# Side-chain swaps in an antibody Fv against acyl carrier protein

The target was a bacterial acyl carrier protein: MTRDEIIAGVNEILIEGFEVEPGVLKPEADLREDLELDSLDAVDLVVALEKKFKFRIQEPDARAMKKLGDIYDYIEKRPGGRKEEKSE

Starting Fv, with VH and VL each numbered sequentially: VH: QVQLQQSGTELKKPGASVKISCKATGYTFTVHAIEWIKQRPGHGLEWIGEIYPGFGRTNYNENFKGKATFTANTSSNTVYMQLSSLTSEDSAVYYCARESVFIPFAYWGQGTLVTVSA VL: DIVMTQSQKFMSTSVGDRVSVTCKASQNVYRFLAWYQEKPGQSPKTLIYSVSRRHSGVPDRFTGSASGTDFTLTITNVQSEDLAEYFCQQDESFTYTFGGGTKLEIK

Folding the sequences together gives this model.
Amino acid sequence: MTRDEIIAGVNEILIEGFEVEPGVLKPEADLREDLELDSLDAVDLVVALEKKFKFRIQEPDARAMKKLGDIYDYIEKRPGGRKEEKSE
Amino acid sequence: QVQLQQSGTELKKPGASVKISCKATGYTFTVHAIEWIKQRPGHGLEWIGEIYPGFGRTNYNENFKGKATFTANTSSNTVYMQLSSLTSEDSAVYYCARESVFIPFAYWGQGTLVTVSA
Amino acid sequence: DIVMTQSQKFMSTSVGDRVSVTCKASQNVYRFLAWYQEKPGQSPKTLIYSVSRRHSGVPDRFTGSASGTDFTLTITNVQSEDLAEYFCQQDESFTYTFGGGTKLEIK
């Protein structure tokens, strides 16, 4: 899965599921301040990401994601995402 | 509007294979999964698996690994399911469905009847 | 796999009645529960998602509820067009599973 595919999938969740305007979807966008996602949205967003990308997100990791780019990076580093080979 | 158009009825002999198509219109083909569902009379609905056409990822129900194979053609907005080594237990109606955020099977195709008989 | 059990395979009712279709999950599925309607000769369609949310175009007489792992689809003021088979389905796990179905007959 390429980074562009991850971006497209994540952005579709935000547009369709959370009514975020496409124009604000930039890696530097703050999830709370720029995308205007509240704490209920955060819970729903984690669920939507888990279902689309078929993995579980641990609570500490969810709390660490502050910007849209953090989501892209997190998914890209997952097993079955974009391959990042350090020792393998 | 989202529409899923499936290929027509298939009559097959045991041991053959069959390939069912599902053509998707009305949305961005690459950003939603297409789910496949089997329905036999008296057996209800069984989820076979899914394909994300954009990244080509497939997930199969364990019961269908080795039986079903999903592919996609992004130039024609079409997904395919191939069923191998057909037996009478594969005689069923097969549906494709598109997922939506929070709705696992939001839009359904019309179904494809597969009949396997000697 | 998470087993979804619909213990009533057949139910019979009359126009104007209230009927409840039940579904039990073998483990907690939280809000990841949907209901589908399959009318004779038609494809299934989504009625309810996330336990209690109606899909677009679904009449208010269809409601969903939960108590722990017990889920209920309630149909009030039953209409003749409600003749169908009703399925619950969970998507808490990555292997989606359906209940066995409940056929509703209208007299």

All structures and binding effects were predicted from modelled interfaces, and none was measured.

Mutant 1. Introducing VH H32Y and VL R31N into the starting design decreased its predicted affinity. VH H32 had hydrogen-bonded to target E12, and VL R31 had formed a salt bridge with target D44. The mutant could not be placed reliably, so its contacts were unknown, and the starting Fv remained the working design.

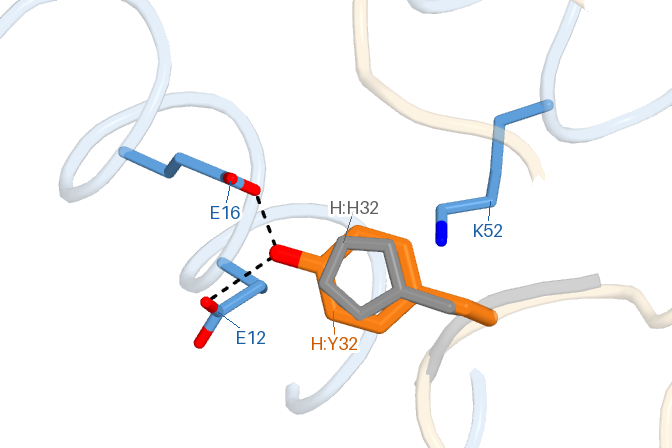
VH H32Y is shown with the old side chain in gray, the new one in orange, and target E12, E16 and K52 in blue. Each close-up shows one of several predicted models, with close polar atoms joined by dashes; only those that persist from model to model count as bonds in the text.

Mutant 2. The variant with VH G54Y and V101T was predicted to bind more tightly and became the working design. VH Y54 lay against target E5 and A8, where glycine had only grazed E5. VH T101 stayed against target G17 and hydrogen-bonded to E16 through both its backbone and its hydroxyl, a group valine lacks. Either swap may explain the gain. Elsewhere, VH H32 moved its hydrogen bond from target E12 to E16, and VL R31 lost its salt bridge.

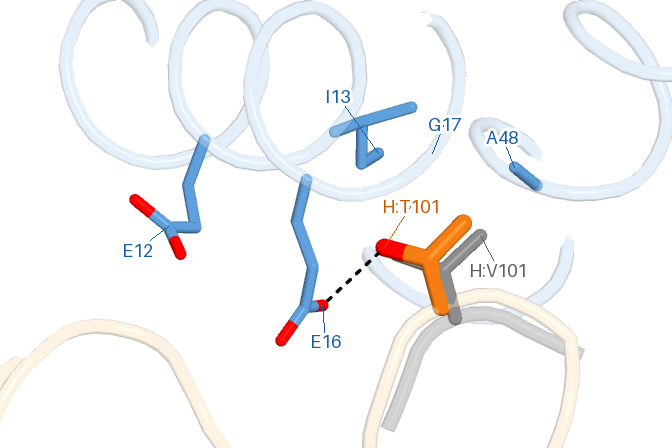
VH V101T is shown with target I13, E16 and G17.

Mutant 3. With VH V31M and A33L, predicted binding worsened sharply. VH V31 had fitted against target A8, G9 and E12, whereas methionine packed only against A8, although the backbone hydrogen bond to target K52 survived. VH L33 merely brushed target K51, K52 and K54. The larger side chains may have fitted poorly so close to the target helices.

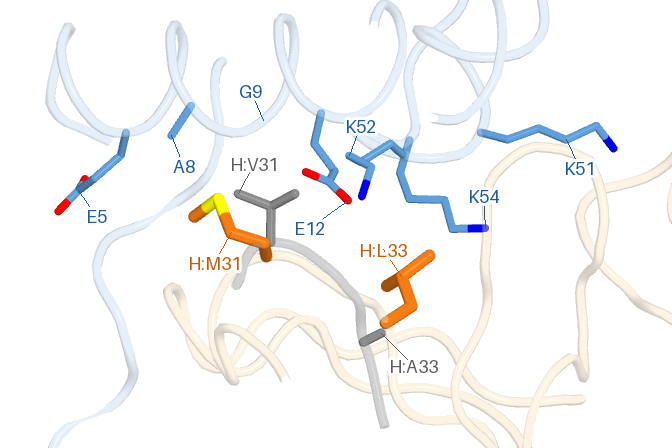
VH V31M and A33L are shown with target A8, G9, E12 and K52.

Mutant 4. According to the model, VH F55I with VL Y96M probably impaired recognition severely. VH F55 had rested on target M1, E5 and K52, and VL Y96 had hydrogen-bonded to target K54. No dependable complex emerged, so the loss of either ring or of the tyrosine hydroxyl remained only a possible cause.

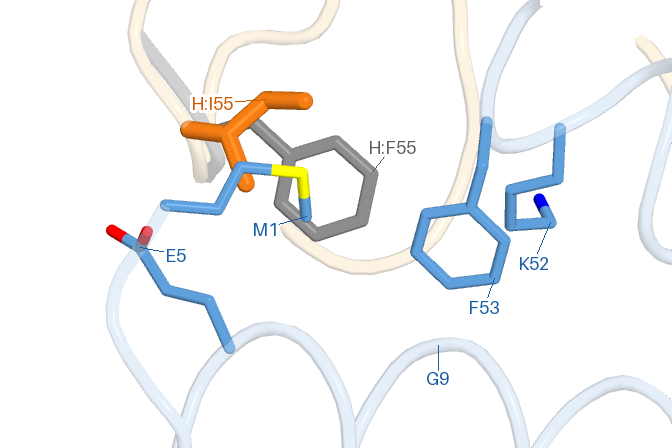
VH F55I is overlaid on the earlier pose, beside target M1, E5 and K52.

Mutant 5. Introducing VH R57D and VL R53N lowered predicted affinity. VH R57 had hydrogen-bonded to the backbone of target K52, and VL R53 had paired with target D44. Neither replacement kept those bonds, and the aspartate only skimmed target M1 and K83. Removing positive charge may also have been unfavorable against this acidic protein.

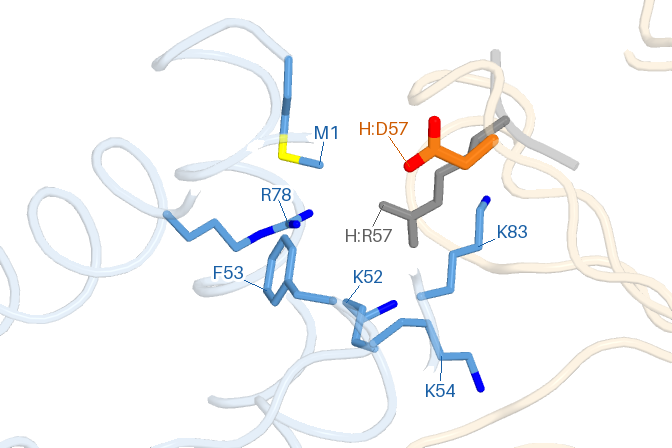
VH R57D is shown with target M1, K52 and K83.

Mutant 6. The variant with VL D91P and F94R was predicted to bind much more weakly than the working design. The swaps removed, respectively, a salt bridge to target K51 and a ring lying across target K54, F55 and R56. Proline may have distorted the loop, or arginine may have been repelled by this basic patch, but no reliable structure was available to tell.

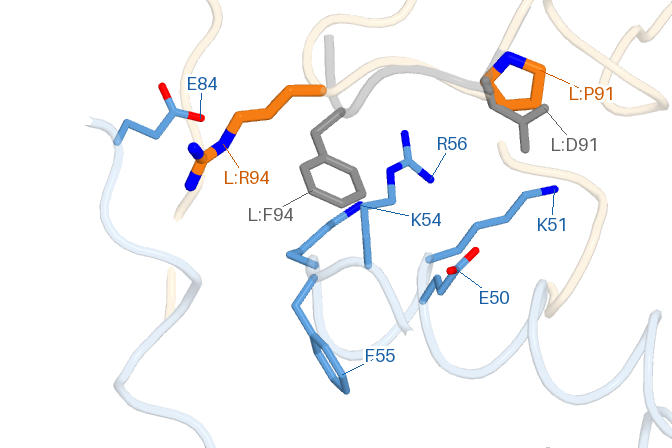
VL D91P and F94R are overlaid on the earlier pose, beside target K51, K54, F55 and R56.

Mutant 7. With VH H32S and R57D plus VL F94G and T95I, computed binding worsened greatly. VH H32 had hydrogen-bonded to target E16, VH R57 had bonded to the target K52 backbone, and VL F94 had covered target residues 54–56. VL T95 had no stable partner. The mutant's placement was uncertain, plausibly because three contacting side chains were shortened at once.

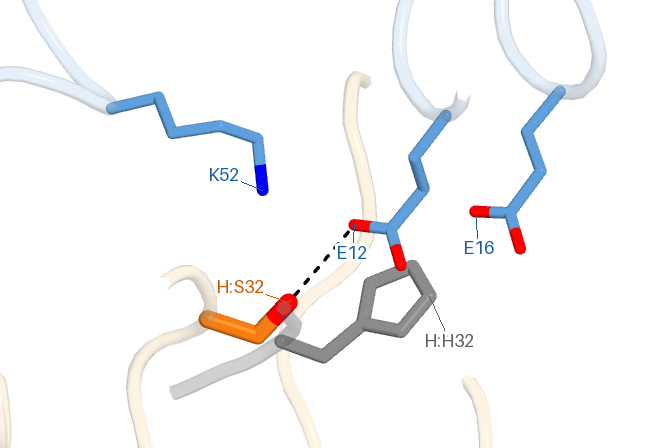
VH H32S is shown with target E12, E16 and K52.

Mutant 8. In the model, VH F55K and F102L probably caused a large loss of recognition. VH F55 had packed against target M1, E5 and K52, and VH F102 against target G17, F18 and D44. The new contacts could not be resolved, but lysine and leucine both lack the flat aromatic face that these sites may favor.

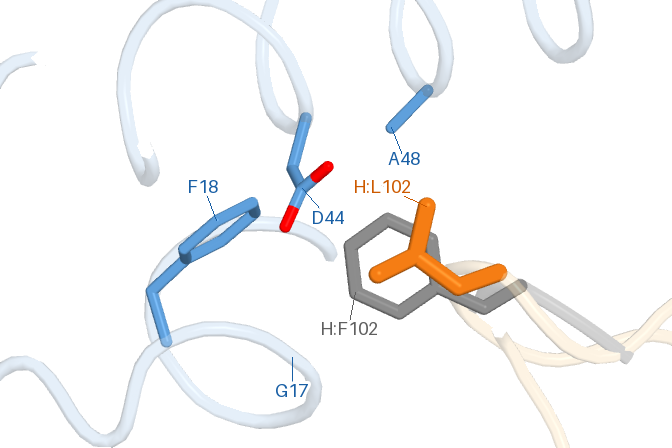
VH F102L is shown with target G17, F18, D44 and A48.

Mutant 9. Introducing VH V31W and VL F32D greatly decreased predicted affinity. No trustworthy complex was obtained. Tryptophan may have been too bulky for the valine's place against target A8, G9 and E12, while aspartate put a charge where VL F32 had covered the hydrophobic target V47.

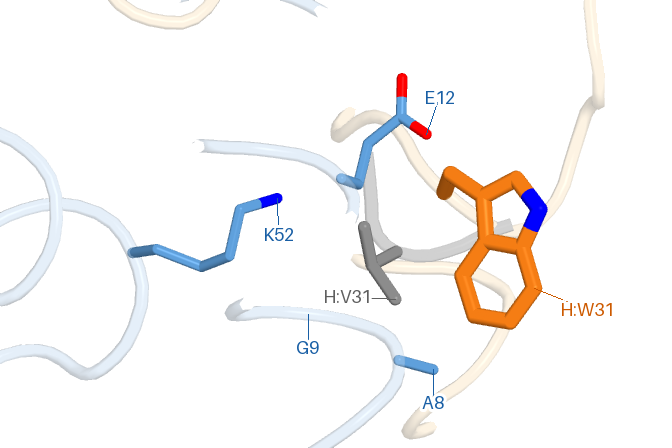
VH V31W is shown with target A8, G9, E12 and K52.

Mutant 10. The variant carrying VH R57P, R98L and F102M with VL E92Y was predicted to bind far more weakly. The swaps removed the groups behind two salt bridges, VH R98 to target E16 and VL E92 to target R56, along with the hydrogen-bond donor of VH R57 and the ring of VH F102. The binding mode was unresolved, and no single swap could be blamed.

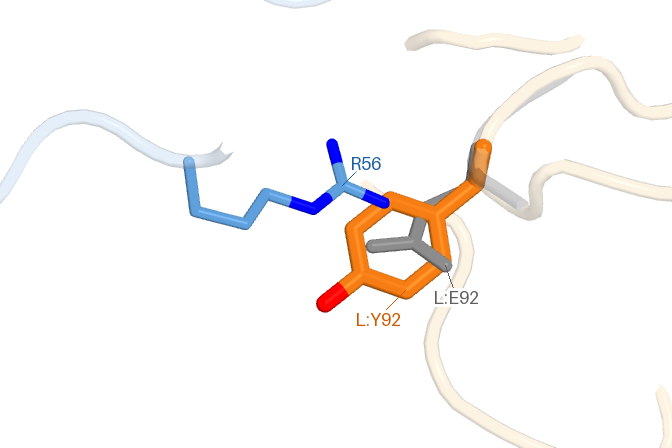
VL E92Y is overlaid on the earlier pose, beside target R56.

Mutant 11. With VH N59L and F102W, predicted binding held about level. VH W102 kept the phenylalanine's contacts, reached target A48 and hydrogen-bonded to the backbone of target G17. VH L59 packed against target K54, which asparagine had scarcely reached. Losses elsewhere, including the contact between VH V31 and target G9, may have offset these gains. Neither swap was retained.

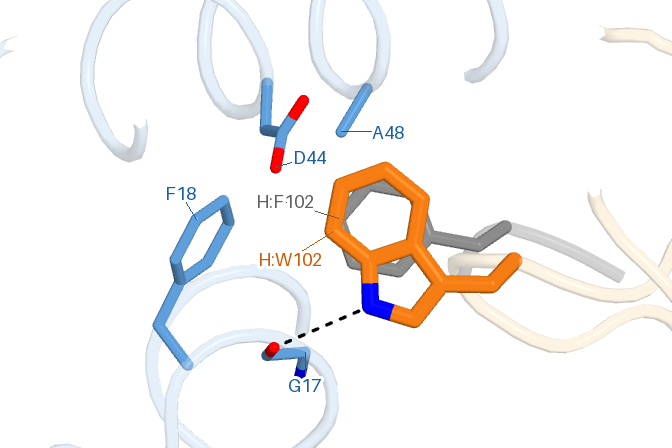
VH F102W is shown with target G17, F18, D44 and A48.

Mutant 12. According to the model, VH Y27N with VL R31K probably enhanced recognition, and both entered the working design. VL K31 formed the salt bridge to target D44 that arginine had lost in mutant 2. VH position 27 made no lasting contact before or after, but nearby VH H32 gained a hydrogen bond to target K52, so an indirect contribution was possible.

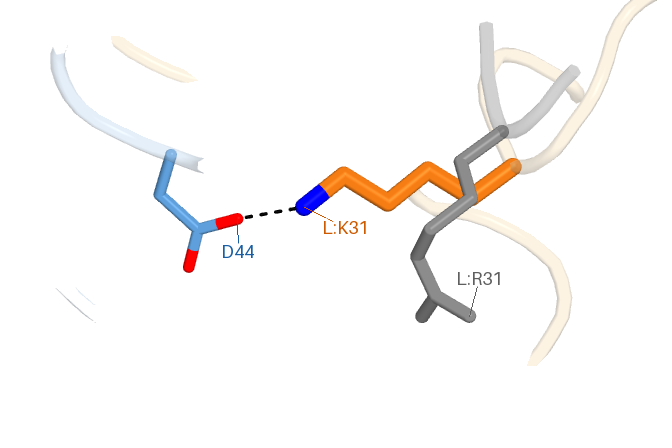
VL R31K is shown with target D44.

Mutant 13. Introducing VH Y52L, R57Q and F102Y with VL F32W sharply decreased predicted affinity. The Fv shifted on the target, and VH L52 lost the tyrosine's packing against target K54. VH Y102 hydrogen-bonded to the target G17 backbone but gave up target F18 and D44. VL W32 still covered target V47 and K51, and VH position 57 was marginal before and after. Lost packing was a plausible cause.

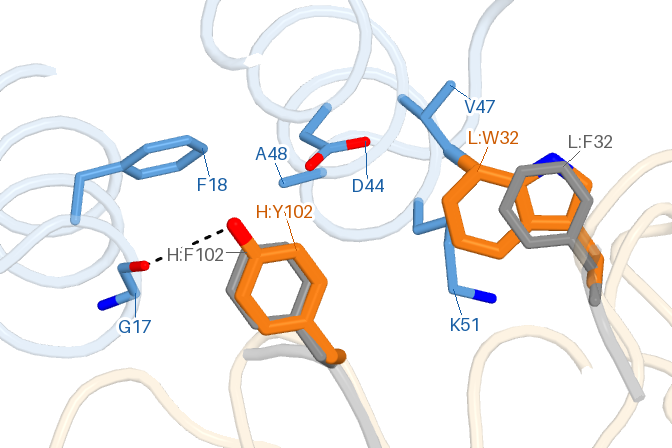
VH F102Y and VL F32W are shown with target G17, F18, D44, V47 and K51.

Mutant 14. The variant with VH R57S and VL V51A, D91A and S93G was predicted to bind more tightly and became the working design. VL G93 gained a backbone hydrogen bond to target K51, while VL A91 kept its own but lost the aspartate's salt bridge. VH S57 and VL A51 had no stable partners. Elsewhere, VH H32 regained its bond to target E12, and VL Y96 lost its bond to target K54. Smaller side chains may have let the VL loop settle around target K51, though no swap was tested alone.

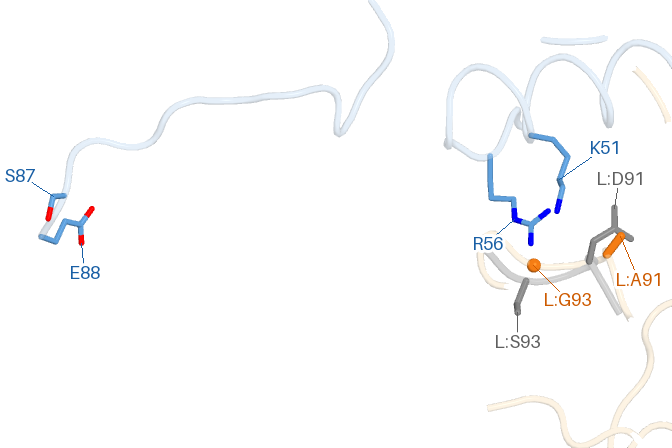
VL D91A and S93G are shown with target K51 and R56.

Mutant 15. With VH T101V and VL F94L, predicted binding worsened. Valine kept the backbone hydrogen bond to target E16 but could not replace the hydroxyl's bond. Leucine reached only target K54, whereas phenylalanine had also covered target F55 and R56. Either loss could have accounted for the decline.

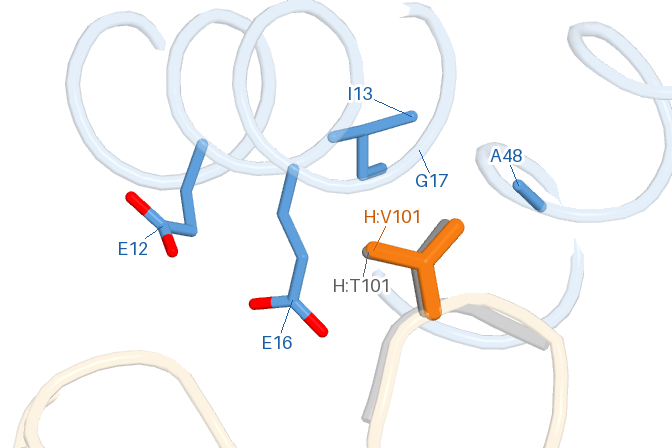
VH T101V is shown with target I13, E16 and G17.

Mutant 16. In the model, VH H32S with VL F94G probably impaired recognition severely. VH H32 had hydrogen-bonded to target E12, E16 and K52, a spread likely beyond the reach of serine, and glycine left no side chain to cover target residues 54–56. As with mutant 7, which shared both swaps, no reliable complex was found.

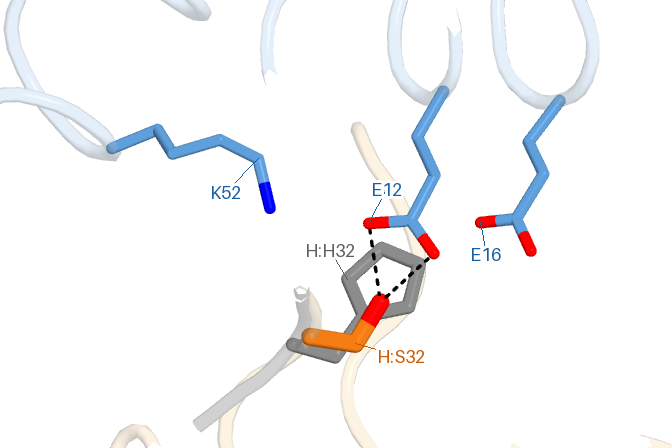
VH H32S is shown with target E12, E16 and K52.

The best design was mutant 14, which was predicted to bind far better than the starting Fv. It carried VH Y27N, G54Y, R57S and V101T, and VL R31K, V51A, D91A and S93G.

Final sequence: VH: QVQLQQSGTELKKPGASVKISCKATGNTFTVHAIEWIKQRPGHGLEWIGEIYPYFGSTNYNENFKGKATFTANTSSNTVYMQLSSLTSEDSAVYYCARESTFIPFAYWGQGTLVTVSA VL: DIVMTQSQKFMSTSVGDRVSVTCKASQNVYKFLAWYQEKPGQSPKTLIYSASRRHSGVPDRFTGSASGTDFTLTITNVQSEDLAEYFCQQAEGFTYTFGGGTKLEIK

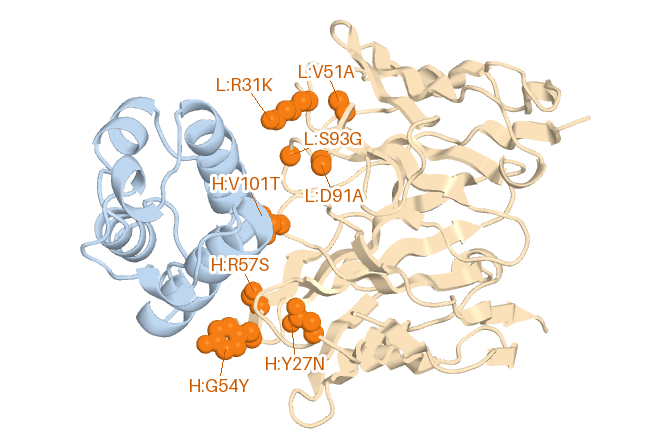
The final complex is shown with the target in pale blue, the Fv in pale orange and the swapped side chains as orange spheres.

Along the target's acidic helical surface, the predictions favored hydrogen-bonding or basic partners: histidine at VH 32 for target E12 and E16, threonine at VH 101 for target E16, and lysine at VL 31 for target D44. The basic target residues K52, K54 and R56 paired with VH E99, VH E50 and VL E92, respectively. Target K51 was served by backbone hydrogen bonds from small residues at VL 91 and 93, and did not appear to need a salt bridge.

For packing, the predictions favored a compact valine at VH 31 and aromatic rings at VH 52, 54, 55 and 102 and VL 32 and 94, with tryptophan tolerated at VH 102. They disfavored added bulk at VH 31, replacement of VH H32, removal of several charged contacts at once, and exchange of the contacting rings for aliphatic, charged or very small residues. Because every mutant combined swaps, these preferences for individual positions remain inferences.